# Tuning a helical minibinder against a DeoR-type helix-turn-helix protein

A tryptophan juts from one of the target's helices, with arginines beside it and a stretch of strands and loops nearby. The target is an HTH deoR-type domain-containing protein from Alphaproteobacteria, and the sequence used here may be one domain of it. The binder is a 90-residue minibinder. All structures are modeled, so every effect on binding is a prediction rather than a measurement.

Target sequence: MTRDERLQQIIAILRDGKMHRARDLAGRLGVSERTIWRDMAEISAYGVPVEGERGVGYILRRAMGLPPLVLTREELAALDHLLTLAETTTDPRIAAGAASLAAKIRAALPPPRPQDAAEGLAGDEANG

Starting binder sequence: GKEELIEIVKARIEDYLKKADFSEDKELEKELRKYFKEMLEIIEENSGEELQDKIGGQMSFIVAKAGSKLTDKQFDLMADLFEKVLKAVQ

Predicted complex (target, then binder):
Amino acid sequence: MTRDERLQQIIAILRDGKMHRARDLAGRLGVSERTIWRDMAEISAYGVPVEGERGVGYILRRAMGLPPLVLTREELAALDHLLTLAETTTDPRIAAGAASLAAKIRAALPPPRPQDAAEGLAGDEANG
Amino acid sequence: GKEELIEIVKARIEDYLKKADFSEDKELEKELRKYFKEMLEIIEENSGEELQDKIGGQMSFIVAKAGSKLTDKQFDLMADLFEKVLKAVQ
């Protein structure tokens, strides 16, 4: 088994969202705990959101990662509107999450044109 | 006894911190000292199989939080420390 295959197997094991100990991973993969410690550091360095909990073990924060999405202009407009509404919630964790997500989306988009804002929702052929 | 185990692990931690040489990253050394203090508390508060389990968990936590910040030398020395601690708590 190559290192890359082993790293993929570790990620596959962690995808269940459950806590896994280095000793248990080592036993399942037939390697030493030292190998697991090095593998986990490498997985973390690649930006995979593996977390450690004090005195417990490893857990993959699967909910923190999304695959790449391709959105239509309508979907983007709807998402921006929904995120604005979500920022007014009384739950501060949801408000903070919505603000953070909105910032990521706005950073990925070109700035809106004043022309698009002035036309409103009159359809594609409003100006001929 | 447990007091002797704690003193042995303290000495191994200090030896690691000296040999790994964090003079160029004092914030990382401070972070690691906090995590190693927590590991010593686990040794003080637990025994038997639970101690071994919680020590392994704390080692996993340290690797997840700090492992990618270490040089190869600093990491290998930490892995040496971890192996010695696991043997000592058996």

In the starting model, the binder's fourth helix lies against target Trp37 and pairs acidic side chains with target Arg34 and Arg38. Its third helix runs from target Arg21 across the strand region around Tyr58, and its second helix reaches target Arg54. Each round modifies the best design so far.

## Round 1: Asp76 to Tyr

Changing binder Asp76 to Tyr sends computed binding sharply down. The aspartate, on the fourth helix, forms a salt bridge with target Arg38. Tyrosine replaces that compact negative group with a large neutral ring, so lost charge pairing or crowding could be responsible. The variant cannot be placed reliably on the target, which leaves its contacts unknown. Asp76 stays.

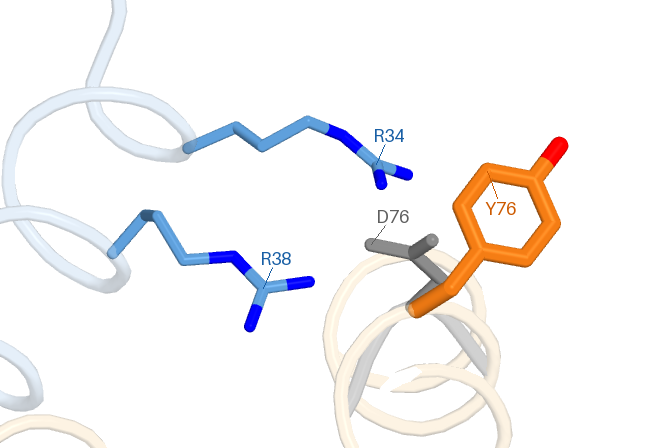
Asp76 to Tyr is overlaid on the earlier pose, with the old side chain in gray, the new one in orange, and target Arg34 and Arg38 in blue. In every panel, a dashed line is a polar contact in that particular model; some don't hold up in repeat predictions, and the text doesn't count them.

## Round 2: Gly67 to Ile

Binder Gly67 to Ile is strongly disfavored by the calculation. The glycine sits on the third helix and only grazes target Ala41, while the isoleucine variant yields no trustworthy complex. A likely reading is that the two proteins approach too closely here to admit a branched side chain. Glycine is retained.

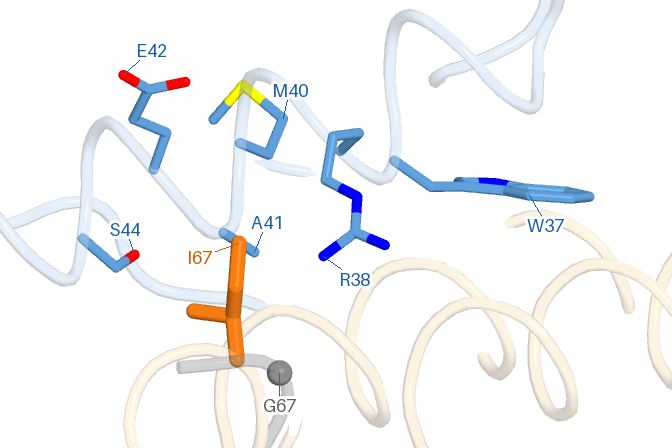
Gly67 to Ile is superimposed on the earlier pose, near target Trp37, Met40, Ala41 and Ser44.

## Round 3: Glu83 to Trp

With binder Glu83 changed to Trp, computed binding falls steeply. This fourth-helix glutamate both pairs with target Arg34 and rests against target Trp37. A second tryptophan could in principle stack on the target's ring, but no dependable binding arrangement emerges. Losing the charge while adding bulk probably spoils the fit, and the substitution is dropped.

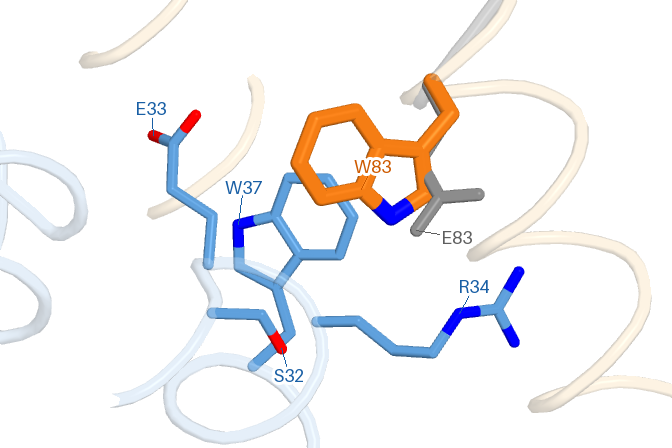
Glu83 to Trp is laid onto the earlier pose beside target Glu33, Arg34 and Trp37.

## Round 4: Gly57 to Thr and Glu83 to Gln

The binder substitutions Gly57 to Thr and Glu83 to Gln are heavily disfavored together. Binder Gly57, on the third helix, brushes target Glu53, Gly55, Val56 and Gly57, where threonine may lack room. Glutamine keeps the shape of Glu83 but lacks the charge that pairs with target Arg34. The variant's placement is uncertain, and either change could account for the loss. Neither is kept.

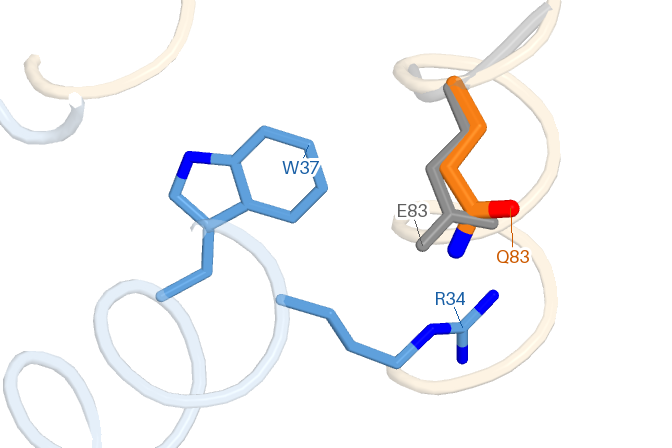
Glu83 to Gln is overlaid on the earlier pose with target Arg34 and Trp37.

## Round 5: Ala79 to Glu

Computed binding goes down when binder Ala79 changes to Glu. The alanine, on the fourth helix, nestles against target Arg34 and Trp37. Glutamate preserves those contacts and adds salt bridges to target Arg34 and Arg38, so the contacts alone do not explain the decline. Binder Asp76, Asp80 and Glu83 already serve these arginines, and partly burying another acid among them may cost more than it returns. Alanine remains.

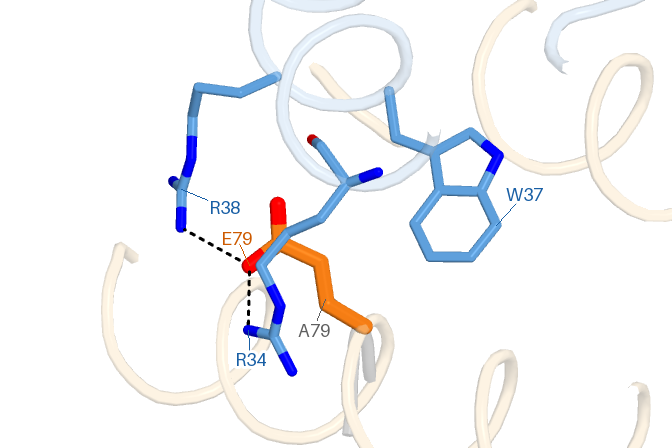
Ala79 to Glu is shown with target Arg34, Trp37 and Arg38.

## Round 6: Phe61 to Tyr

Binder Phe61 to Tyr leaves computed binding about the same. Either ring extends from the third helix to lie across target Gly52, Glu53 and Arg54. The shared aromatic face appears to be what counts, since the added hydroxyl finds no evident partner. The best design so far keeps phenylalanine.

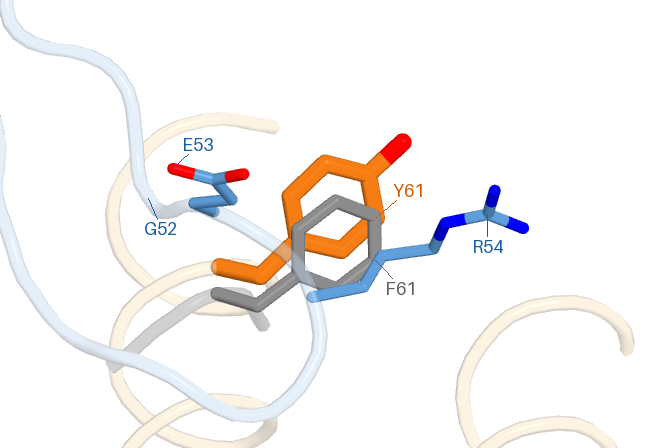
Phe61 to Tyr appears against target Gly52, Glu53 and Arg54.

## Round 7: Asp72 to Gly

Changing binder Asp72 to Gly makes little difference to the calculation. The aspartate, early in the fourth helix, forms a salt bridge with target Arg38, which glycine hardly reaches. Elsewhere, binder Ser68 picks up contact with target Ser44. This bridge seems dispensable, perhaps because binder Asp76 also pairs with the same arginine. With no clear gain, the starting design stands.

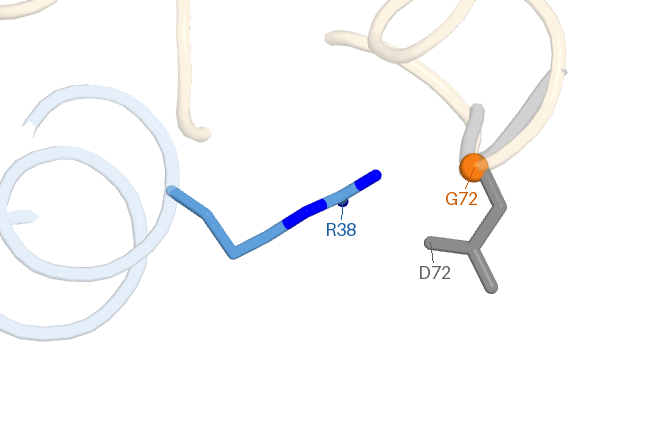
Asp72 to Gly is shown next to target Arg38.

## Round 8: Glu38 to Arg

Binder Glu38 to Arg is favored by the calculation. The glutamate, on the second helix, leans on target Arg54 and forms a salt bridge with it. Arginine makes no lasting contact with the target, and binder Phe61 also loses its contact with target Glu53. These losses offer no explanation for the gain. The Arg38 variant becomes the best design so far.

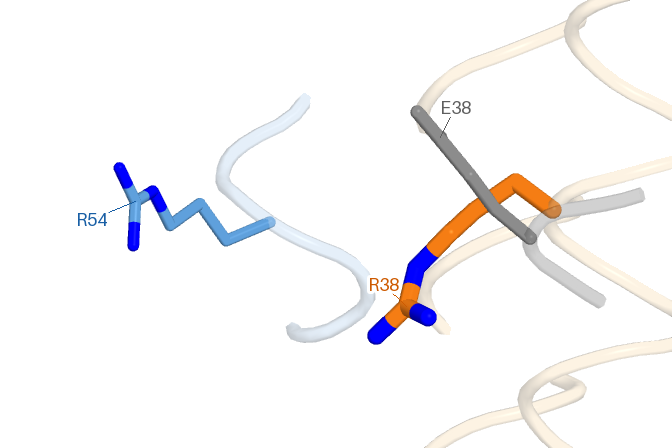
Binder Glu38 to Arg is drawn with target Arg54.

## Round 9: Ser60 to Leu

Taking binder Ser60 to Leu drives computed binding far down. The serine, in the middle of the third helix, sits against target Gly57 and Tyr58. The leucine variant has no reliably modeled position. Backbone groups and target Arg21 lie nearby, so a larger, purely hydrophobic side chain is plausibly a poor match for this polar spot. Leucine is discarded.

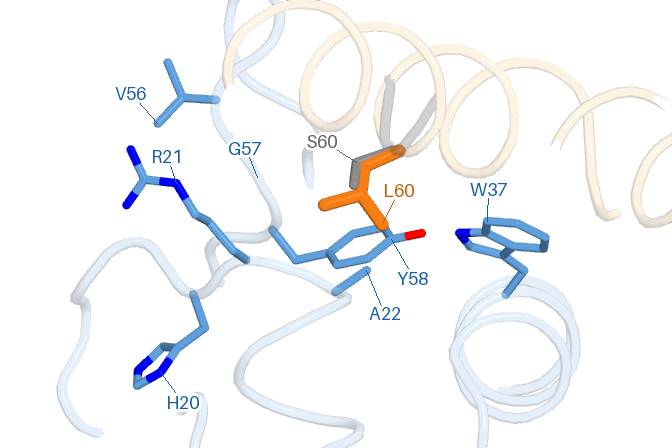
Ser60 to Leu is superimposed on the earlier pose among target Arg21, Ala22, Trp37, Gly57 and Tyr58.

## Round 10: Phe75 to Gly

Binder Phe75 to Gly is strongly disfavored. From the fourth helix, the phenylalanine covers target Trp37, Arg38 and Ala41, and without it the model settles on no convincing complex. Glycine removes a broad nonpolar surface and also tends to weaken helices, so both effects may contribute. Phe75 stays.

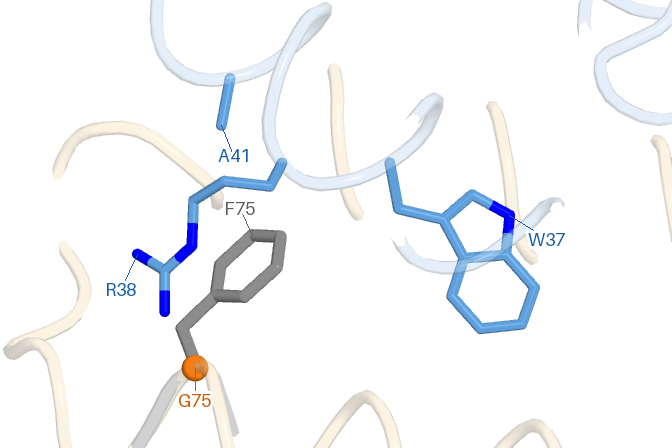
Phe75 to Gly is laid onto the earlier pose with target Trp37, Arg38 and Ala41.

## Round 11: Phe82 to Ile

With binder Phe82 changed to Ile, computed binding goes down. Both side chains reach target Trp37 from the fourth helix, and in the variant binder Met59 also touches that tryptophan. A flat aromatic ring may complement the indole better than a short branched chain does, even with methionine helping. Phenylalanine is retained.

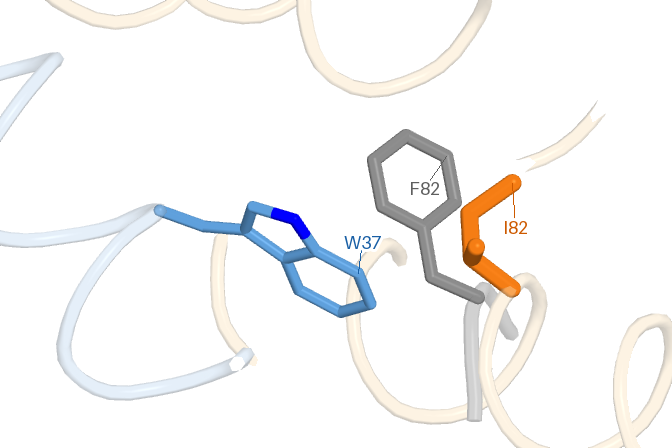
Phe82 to Ile is shown beside target Trp37.

## Round 12: Ser60 to Asp

Binder Ser60 to Asp raises computed binding. Aspartate keeps serine's contacts with target Gly57 and Tyr58 and adds a salt bridge to target Arg21. It also rests on target Ala22 and hydrogen bonds to that residue's backbone and to Tyr58. Binder Asp53 gains a backbone hydrogen bond with target Arg21, while binder Val63 loses touch with target Met40 and Ala41.

Leucine branches much as aspartate does, so their opposite outcomes suggest that this pocket rewards negative charge and hydrogen bond acceptors. Asp60 is carried forward alongside binder Arg38.

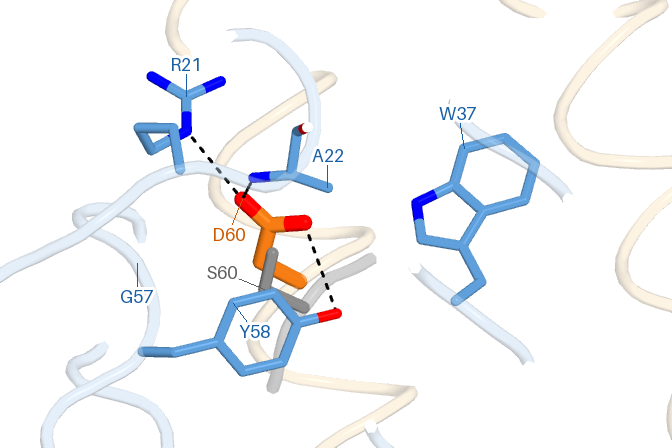
Ser60 to Asp is shown among target Arg21, Ala22, Trp37, Gly57 and Tyr58.

## Round 13: Arg38 to Glu and Asp72 to Lys

Binder Arg38 to Glu, combined with Asp72 to Lys, is favored by the calculation. The restored glutamate again lies against target Arg54 and pairs with its charge. Lys72 only skims target Arg38, giving up the aspartate's salt bridge and backbone hydrogen bond. Binder Gln58 gains a hydrogen bond to the backbone of target Gly55, and binder Asp60 switches a hydrogen bond from target Tyr58 to Trp37. Binder Lys34 comes near the like charge of target Arg54.

Neither substitution can be credited alone, and Round 8 cautions against assuming that the recovered bridge is responsible. Both enter the best design so far.

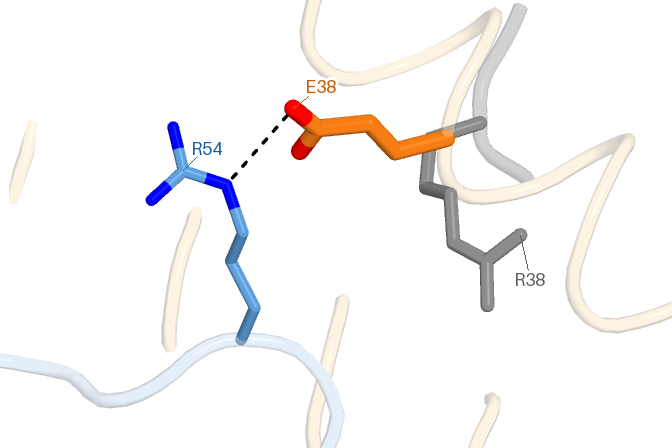
Binder Arg38 to Glu is drawn with target Arg54.

## Round 14: Gln58 to Tyr and Val63 to Met

Binder Gln58 to Tyr and Val63 to Met, both on the third helix, together lower computed binding greatly. Tyrosine leans on target Arg54 in place of glutamine's hydrogen bond to the target Gly55 backbone. Methionine keeps valine's contact with target Trp37 but loses Tyr58. Binder Asp60 now approaches the like charge of target Glu33, while binder Glu38 and Ser68 lose packing against target Arg54 and Ser44, respectively. The larger side chains may shift the helix, though their effects cannot be separated. Both are dropped.

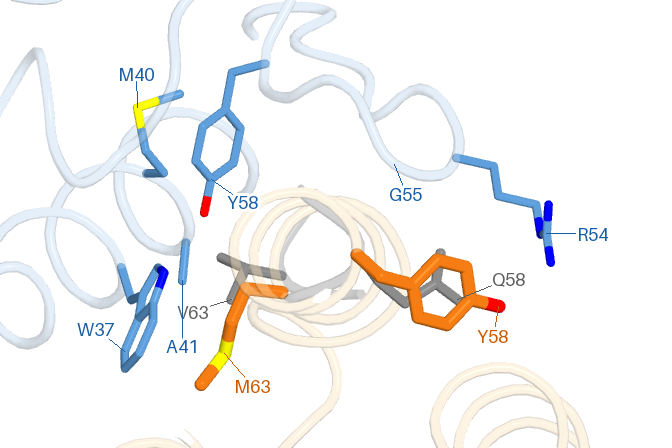
Gln58 to Tyr and Val63 to Met appear with target Trp37, Met40, Ala41, Arg54, Gly55 and Tyr58.

## Round 15: Asp53 to Asn and Phe82 to Ile

Pairing binder Asp53 to Asn with Phe82 to Ile is heavily disfavored. On the third helix, asparagine still hydrogen bonds to target Arg21 but forfeits aspartate's salt bridges to target Arg21 and Arg23. Ile82 stays against target Trp37, which gains contact with binder Met59 and loses binder Leu86. Ile82 alone gives a smaller decline in Round 11, hinting that the charge at position 53 matters too, although the background differs and Asn53 is not tested alone. Neither is kept.

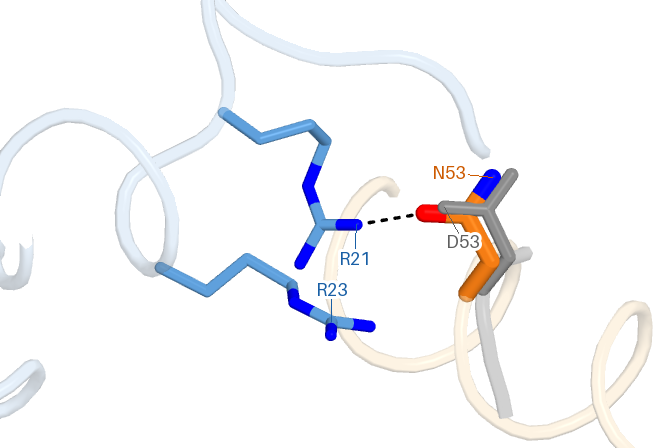
Asp53 to Asn is shown with target Arg21 and Arg23.

## Round 16: Glu50 to Lys and Asp60 to Ser

With binder Glu50 changed to Lys and Asp60 to Ser, computed binding drops sharply. Position 50, on the third helix, has no persistent target contact in either form. Serine still touches target Gly57 and Tyr58 but loses aspartate's links to target Arg21, Ala22 and Trp37. The backbone hydrogen bonds involving binder Asp53 and Gln58 also vanish, though binder Val63 and Asp76 gain contacts. A cost for removing Asp60 agrees with Round 12, but the charge reversal at position 50 may contribute. The pair is set aside.

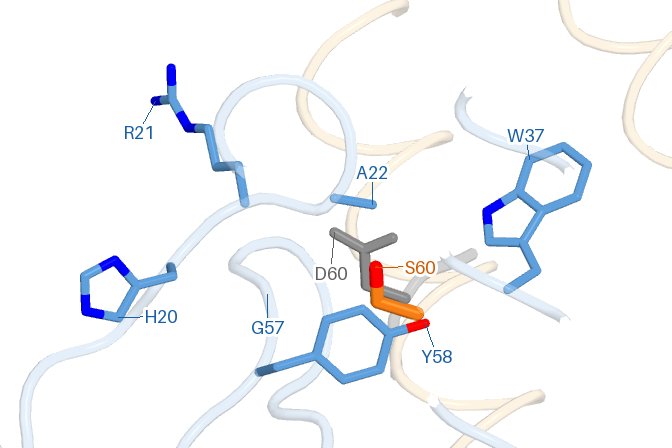
Asp60 to Ser is shown among target Arg21, Ala22, Trp37, Gly57 and Tyr58.

## The resulting design

The overall best is the Round 13 design, with a confidently modeled interface and computed binding far above the start. It carries Ser60 to Asp and Asp72 to Lys, and binder position 38 is back to its original glutamate.

Final binder sequence: GKEELIEIVKARIEDYLKKADFSEDKELEKELRKYFKEMLEIIEENSGEELQDKIGGQMDFIVAKAGSKLTKKQFDLMADLFEKVLKAVQ

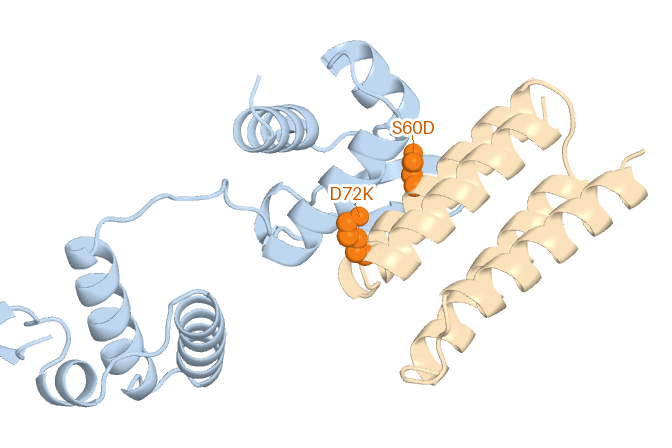
The whole final complex shows the target in pale blue and the binder in pale orange, with side chains that differ from the start as orange spheres.

## What this target wants from a binder

The predictions favor nonpolar cover around target Trp37, with aromatic rings at binder positions 75 and 82. Binder Val63, Ala79 and Leu86 complete that patch in the model. At binder position 61, phenylalanine and tyrosine serve about equally over target Gly52 to Arg54.

They also favor well-placed acids facing the target's arginines. The clearest case is binder Asp60, which combines a salt bridge to target Arg21 with hydrogen bonds. Binder Asp76 is preferred opposite target Arg38, and binder Glu83 opposite target Arg34. Support for binder Asp53, facing target Arg21 and Arg23, comes only from a paired substitution. Salt bridges from binder positions 38 and 72 appear optional.

The calculations argue against bulk at binder Gly67, a hydrophobic side chain at position 60, large rings in place of the acids at 76 and 83, and an extra acid at 79. Less certainly, they discourage enlarging binder Gly57, Gln58 or Val63. The favored binder keeps small residues where the proteins approach closely, aromatic rings against the tryptophan, and acids where they meet arginines without crowding.